# A helical minibinder against TenI, side chain by side chain

The starting design is an 84-residue minibinder that rests two helices against the regulatory protein TenI from Bacillota.

Target sequence: MCNTVSLLAVTNRHLSVHPYPEQITRICQTHPKGLILREKDLEAESYLALAAQVLDICHKYDVPCILHTFWKEAIALGCTSIHLPLPLLRRLSEKEILSSPEFASFTVLGTSVHSVAEAREAEHLGVTYLTAGHIYVTDCKKGLAPRGLHFLQEVCKSVSVPVYGIGGIKFDPVQWQELQSAGATGGCIMSGMMEL

Starting design: SSEEATKDFIKYLDRLYKAGEIDSQVMQNMFMAFQHFMNELKKAAKEHGGLSKEEQQRRLKELQALQQKMIAEYKAEQAAKAGQ

Modelled complex:
Amino acid sequence: MCNTVSLLAVTNRHLSVHPYPEQITRICQTHPKGLILREKDLEAESYLALAAQVLDICHKYDVPCILHTFWKEAIALGCTSIHLPLPLLRRLSEKEILSSPEFASFTVLGTSVHSVAEAREAEHLGVTYLTAGHIYVTDCKKGLAPRGLHFLQEVCKSVSVPVYGIGGIKFDPVQWQELQSAGATGGCIMSGMMEL
Amino acid sequence: SSEEATKDFIKYLDRLYKAGEIDSQVMQNMFMAFQHFMNELKKAAKEHGGLSKEEQQRRLKELQALQQKMIAEYKAEQAAKAGQ
Repeated sequence: MCNTVSLLAVTNRHLSVHPYPEQITRICQTHPKGLILREKDLEAESYLALAAQVLDICHKYDVPCILHTFWKEAIALGCTSIHLPLPLLRRLSEKEILSSPEFASFTVLGTSVHSVAEAREAEHLGVTYLTAGHIYVTDCKKGLAPRGLHFLQEVCKSVSVPVYGIGGIKFDPVQWQELQSAGATGGCIMSGMMEL
Repeated sequence: SSEEATKDFIKYLDRLYKAGEIDSQVMQNMFMAFQHFMNELKKAAKEHGGLSKEEQQRRLKELQALQQKMIAEYKAEQAAKAGQ
């Protein structure tokens, strides 16, 4: 059966099985729809250096790279794709930075949401895509659909932008069929990607 | 080994992609099928002491046939678009 959903890779260097540049190369060789460079515990200077390296690898394989949180560093690197945690997105909106010339270089803007209300807010704030999580958490009971799939379906109904599920997603055809049935554009894989 | 097999398969997919024989969506589908196959082998090893070599080979041939079908369907789809 043809899979119509799109795969995003999400990084976490602490889960990497191989030296980090090699791990990113292995991920890019599977040609995901995009790679989100999510390294939350780095300082800005360290993130900038890592992002420059990852952008180069992703470019080599024609994999779109989305930087995460560090929007000033993304501008310095010429990256036009950014994913912002929702609290940061709100703060930048309140400071009128999202409408500023400085921010205008971003053509891809994403955020992470955990409720339908947050999804509607994020769309109003001008995101071009959403991640909605967590879909497959460890507290799912046997024989019952994960509560996250109903949530995902409601988010997909409530917004017009692409929605990607996140949380507990693996290379599992059953999960990917469930994401498609909920209306998601695709899903994010973190640990499965970092262990390639 | 499992890790070595995965590395070799990823290189194979990359070559097909670079040659224009598949696009990123077909590549994702082929990789998903490969990972499912590997996970099923791991599950059998844990629960039932593994599959016989003959059964492993039979399932590998089924995976290869599925993947060739995905490639053929992609090529047919591209040929149809070029003929419009």

On the binder's first helix, Ile10, Asp14, Tyr17 and Lys18 cover the target's Gln29, Thr30, His31 and Tyr61. On its second, Gln25, Gln28 and Asn29 hydrogen-bond to backbone near the target's N-terminus. The binder's Met27, Phe31, Met32 and Gln35 span a surface running from the target's Thr30 to its hydrophobic Phe171, Trp176 and Leu196.

All structures here are predicted, and every outcome comes from comparing computed interfaces, with nothing measured. Each mutant is made from the best design so far and compared with it.

## Around the target's Thr30 and His31

Q: Is the binder expected to keep, gain or lose binding with asparagine in place of Tyr17?

A: Likely to keep it. The tyrosine leans on the target's His31, while the shorter asparagine finds no lasting partner. The binder's Asp14 also loses its hydrogen bond to that histidine, but a new salt bridge between binder Glu3 and target Arg26 may compensate. The edit is not kept.

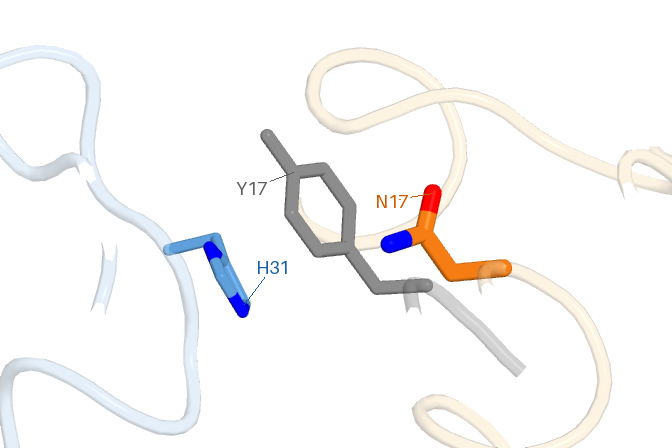
Asparagine (orange) in place of Tyr17 (gray), beside the target's His31 (blue). Throughout, dashed lines are the polar contacts of just the one model drawn; some don't hold up in repeat predictions, and the text doesn't count them.

Q: Any binding benefit from threonine in place of Tyr17 and aspartate in place of Phe31?

A: None: the pair is predicted to be a severe liability. The mutant cannot be placed reliably, so its contacts are unknown. Phe31 lies against the target's Thr30, Phe171 and Leu196, where burying a charge is plausibly costly, though neither edit is tested alone.

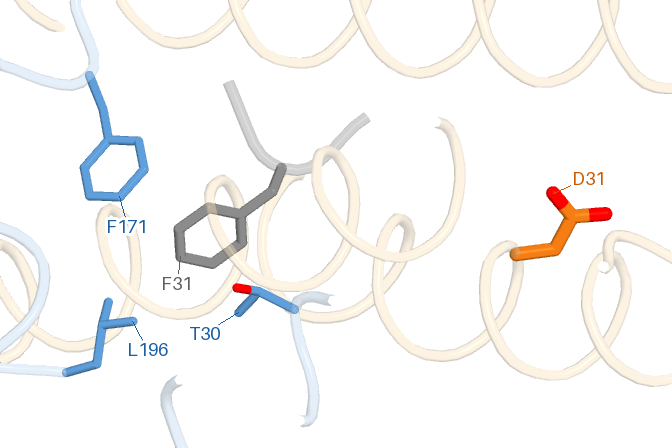
Aspartate in place of Phe31, overlaid on the earlier pose, with the target's Thr30, Phe171 and Leu196.

Q: Would methionine in place of Ile10 make a stronger or weaker binder?

A: Neither; predicted binding is comparable. Isoleucine touches the target's Gln29 and Thr30. The longer methionine keeps Thr30 and trades Gln29 for the target's Arg26 and Leu196, apparently an even exchange.

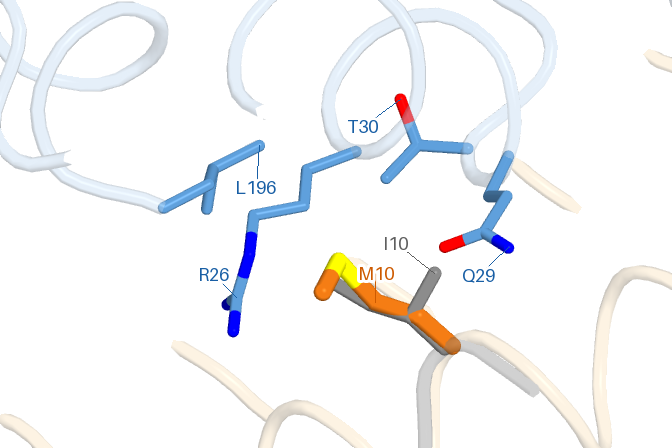
Methionine in place of Ile10, with the target's Arg26, Gln29, Thr30 and Leu196.

Q: What is the impact on binding of tryptophan in place of Ile10 and leucine in place of Asn29?

A: Strongly negative, most likely. No dependable arrangement emerges. Leucine cannot reproduce asparagine's hydrogen bond to the backbone of target Asn3, and tryptophan may be too bulky beside target Thr30. Either could be responsible.

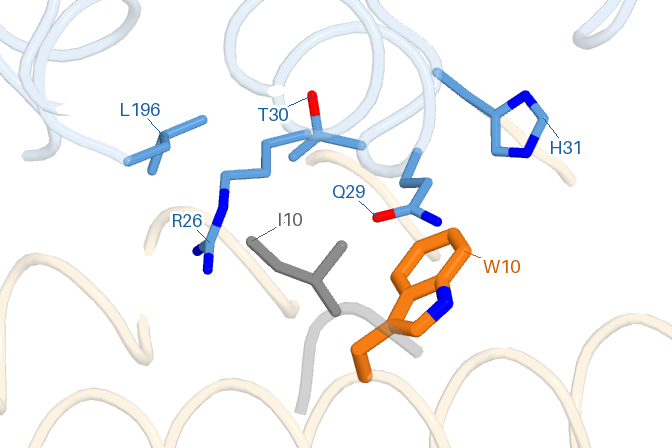
Tryptophan in place of Ile10, among the target's Arg26, Gln29, Thr30, His31 and Leu196.

Q: Is binding worse or better with glutamine in place of Tyr17?

A: Neither; it is predicted to be about unchanged. Glutamine only grazes the target's His31, and binder Asp14 again loses its hydrogen bond there. In return, the binder's Glu3 pairs with target Arg26, and its His36 bonds to the backbone of target Phe171. The tyrosine ring seems dispensable.

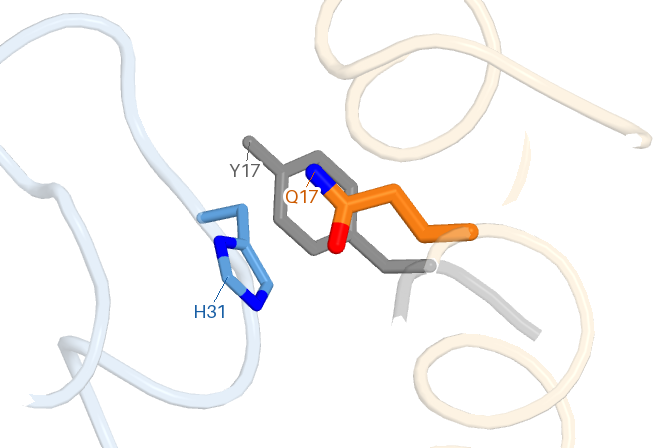
Glutamine in place of Tyr17, beside the target's His31.

## Across both binder helices

Q: With glutamine in place of Met27 and tyrosine in place of Met32, should we expect to keep, gain or lose binding?

A: Likely to lose it. Met27 lies against the target's Thr30 and His31, and Met32 against its Phe171, Asp172, Pro173 and Trp176. A polar amide or rigid ring may fit less well than flexible methionine, but the mutant's placement is too uncertain to tell.

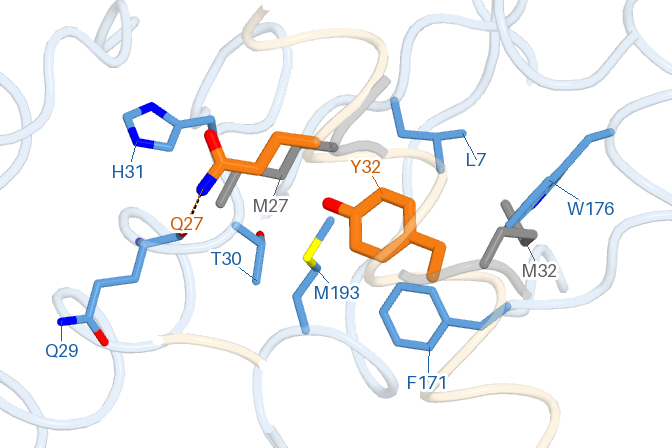
Glutamine in place of Met27 and tyrosine in place of Met32, near the target's Thr30, His31, Phe171 and Trp176.

Q: Does binding benefit from leucine in place of Ile10 and valine in place of Lys18?

A: No, this is a predicted liability, with no trustworthy geometry to inspect. Lysine's long chain rests on the target's Tyr61. Valine is shorter and less suited to helices, which might matter, although the leucine could also contribute.

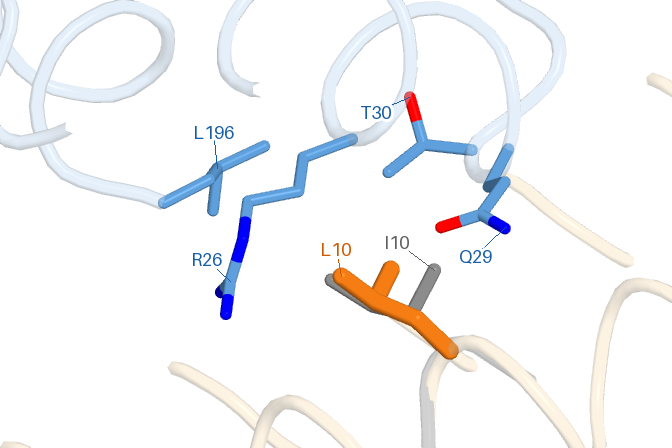
Leucine in place of Ile10, with the target's Arg26, Gln29, Thr30 and Leu196.

Q: With arginine in place of Ile10, would you call the binder stronger or weaker?

A: Neither, as modelled. Arginine preserves the contacts with the target's Gln29 and Thr30 and adds its Arg26, where extra packing may offset repulsion between like charges. The starting design remains the best design so far.

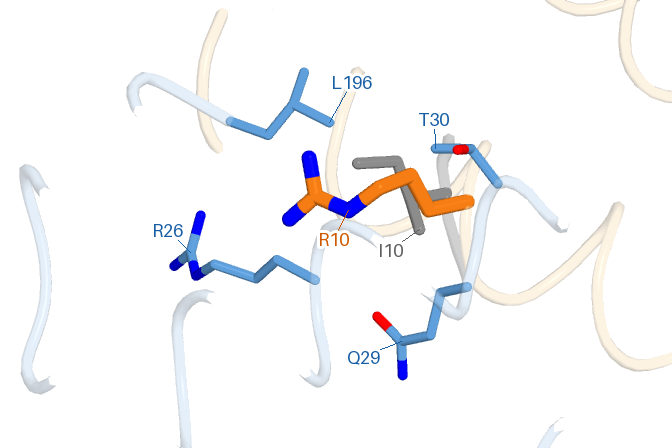
Arginine in place of Ile10, with the target's Arg26, Gln29, Thr30 and Leu196.

## Beside the target's Phe171

Q: How would you describe the impact of leucine in place of Phe31?

A: Strongly positive for binding, most likely. Leucine retains the target's Thr30 and Phe171 while giving up its Leu196. A smaller hydrophobic side chain may let the helix settle more comfortably, and binder Lys7 no longer sits close to the like-charged target Arg26. This mutant becomes the best design so far.

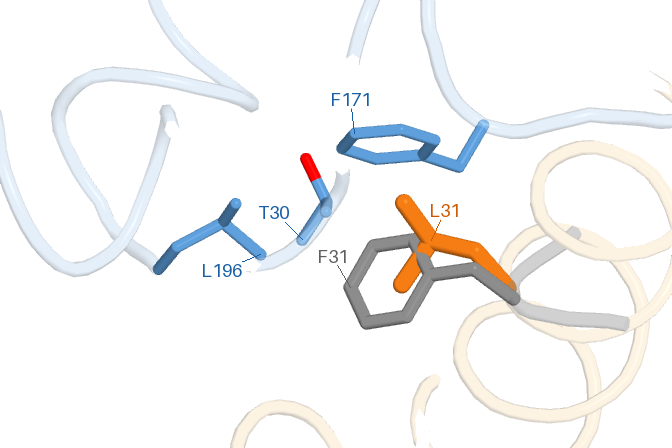
Leucine in place of Phe31, with the target's Thr30, Phe171 and Leu196.

Q: Is binding worse or better with tyrosine in place of Leu31?

A: Far worse, by prediction. Leucine fits against the target's Thr30 and Phe171, whereas this mutant finds no convincing position. Ring bulk and a hydroxyl needing a partner are plausible causes.

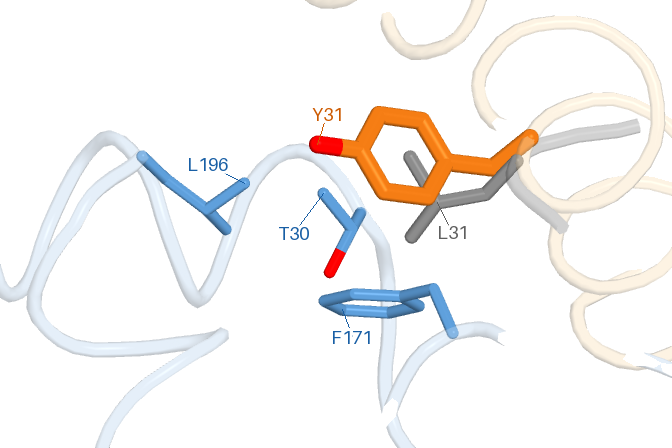
Tyrosine in place of Leu31, with the target's Thr30, Phe171 and Leu196.

Q: Should threonine in place of Lys18 and glutamine in place of Met32 keep, gain or lose binding?

A: A large loss is likely. Threonine drops lysine's contact with the target's Tyr61. Glutamine still meets the target's Trp176 but exchanges its Phe171 for Pro173, and binder Gln28 loses a hydrogen bond to the backbone of target Val5. Both edits give up an aromatic neighbor, so both may contribute.

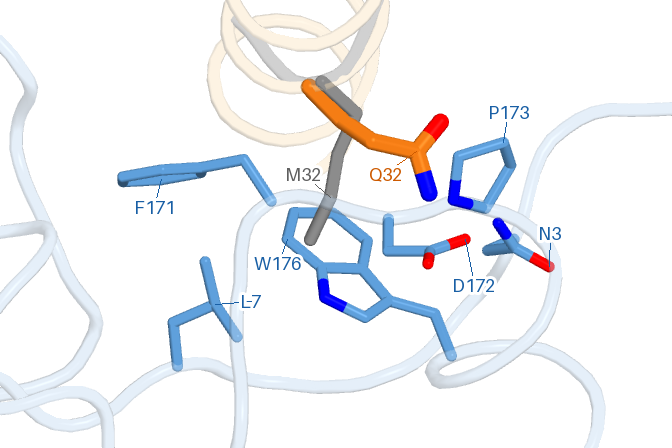
Glutamine in place of Met32, near the target's Phe171, Asp172, Pro173 and Trp176.

Q: Any binding benefit from tryptophan in place of Leu31?

A: None; it is a major predicted liability. The complex is too uncertain to read, but the space leucine occupies by the target's Thr30 and Phe171 probably cannot accommodate a double ring.

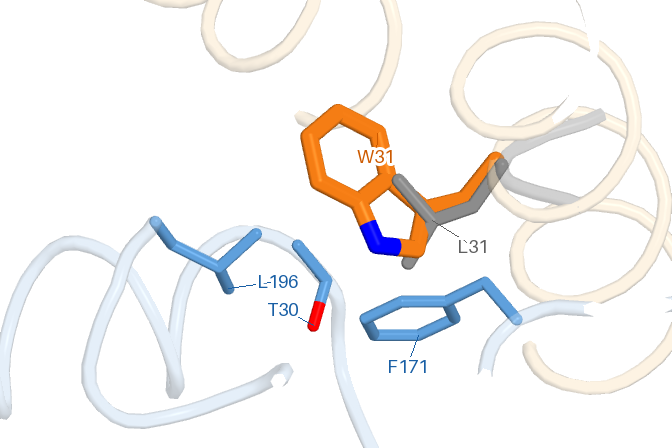
Tryptophan in place of Leu31, with the target's Thr30, Phe171 and Leu196.

Q: Would glutamine in place of Leu31 give a stronger or weaker binder?

A: Weaker, as computed. Glutamine reaches the same target residues, Thr30 and Phe171, but its amide presumably pays a price for leaving water. The loss is milder than with the rings, suggesting that both size and hydrophobicity matter. Leucine stays.

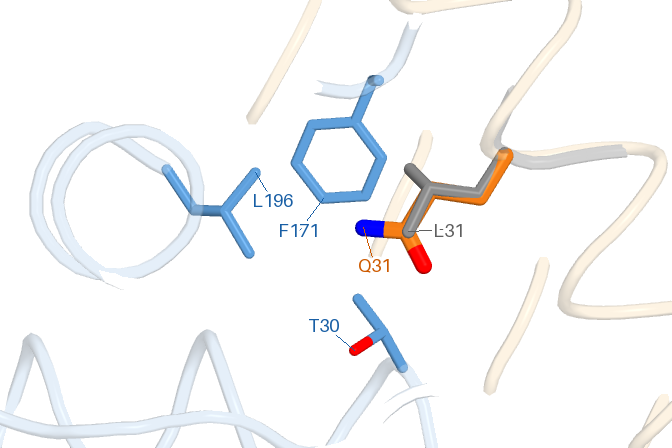
Glutamine in place of Leu31, with the target's Thr30, Phe171 and Leu196.

## The flanks of the binder's Leu31

Q: How do leucine in place of Met27 and methionine in place of Gln35 affect binding?

A: Positively, most likely. Leucine maintains the contacts with the target's Thr30 and His31. Methionine keeps the target's Phe171 and adds its Leu196, an oily patch that may suit it better than glutamine. The credit cannot be divided, and both edits carry forward.

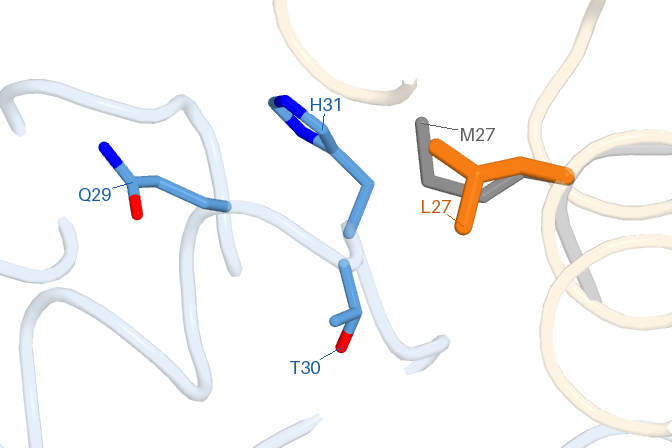
Leucine in place of Met27, with the target's Gln29, Thr30 and His31.

Q: Is binding worse or better with asparagine in place of Tyr17 and tryptophan in place of Met35?

A: Worse, in the prediction. Asparagine still meets the target's His31, and tryptophan its Phe171 and Leu196, but binder Gln28 loses its hydrogen bonds to the backbone of target Val5 and Leu7. Since the asparagine alone is neutral in the starting design, the bulky tryptophan is the likelier cause.

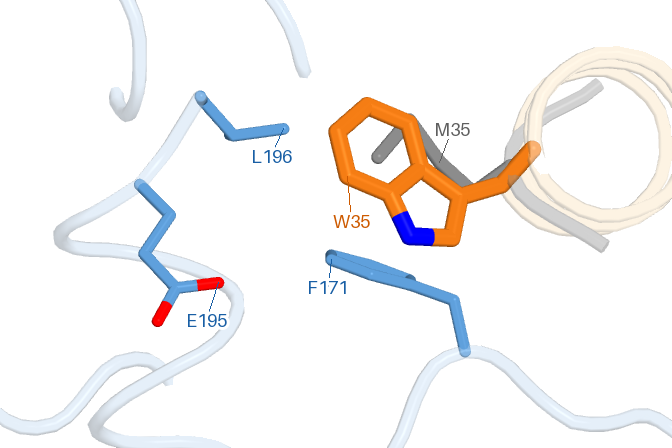
Tryptophan in place of Met35, with the target's Phe171, Glu195 and Leu196.

Q: Is alanine in place of Leu27 expected to keep, gain or lose binding?

A: Likely to gain it. Alanine only brushes the target's Thr30 and His31, which leucine presses against. However, binder Leu13 now reaches that threonine, and binder Asp14 forms a backbone-to-backbone hydrogen bond with target Gln29. Removing bulk may let the first helix sit closer. The edit is kept.

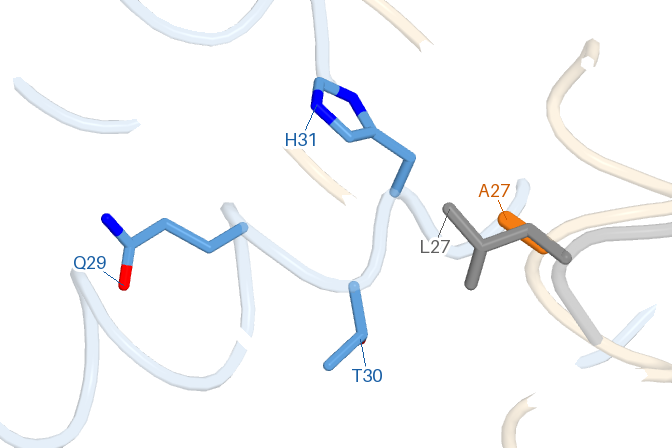
Alanine in place of Leu27, with the target's Gln29, Thr30 and His31.

## The whole interface

The best design overall has alanine in place of Met27, leucine in place of Phe31 and methionine in place of Gln35. Its interface is confidently modelled, and it is predicted to bind far better than the start.

Final design: SSEEATKDFIKYLDRLYKAGEIDSQVAQNMLMAFMHFMNELKKAAKEHGGLSKEEQQRRLKELQALQQKMIAEYKAEQAAKAGQ

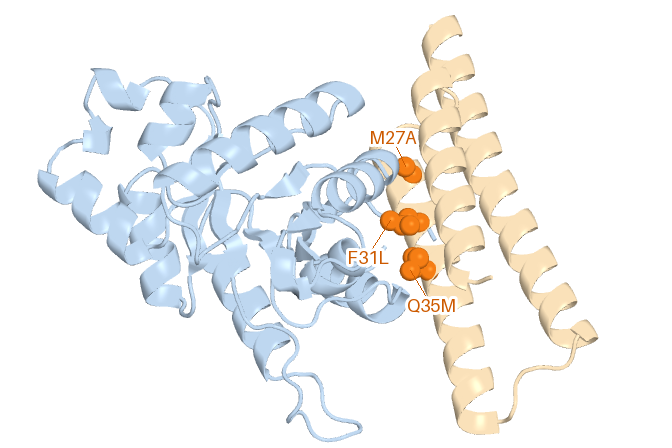
The final complex, with the target pale blue, the binder pale orange and side chains that differ from the start as orange spheres.

The predictions favor hydrophobic, non-aromatic side chains around the target's Phe171: leucine at binder position 31 and methionine at 32 and 35. The evidence is clearest at 31, since the other two change only in paired edits. At binder position 27, small alanine is preferred to leucine.

Polar contacts frame this core. The binder's Gln25 and Gln28 bond to the target's N-terminal backbone, and its Asp14 to target His31, though none of these is varied. Binder positions 10 and 17 tolerate several substitutions without gain.

The predictions argue against rings or polar groups at binder position 31. More tentatively, they discourage tryptophan at 10 or 35, and replacing the binder's Lys18 or Met32.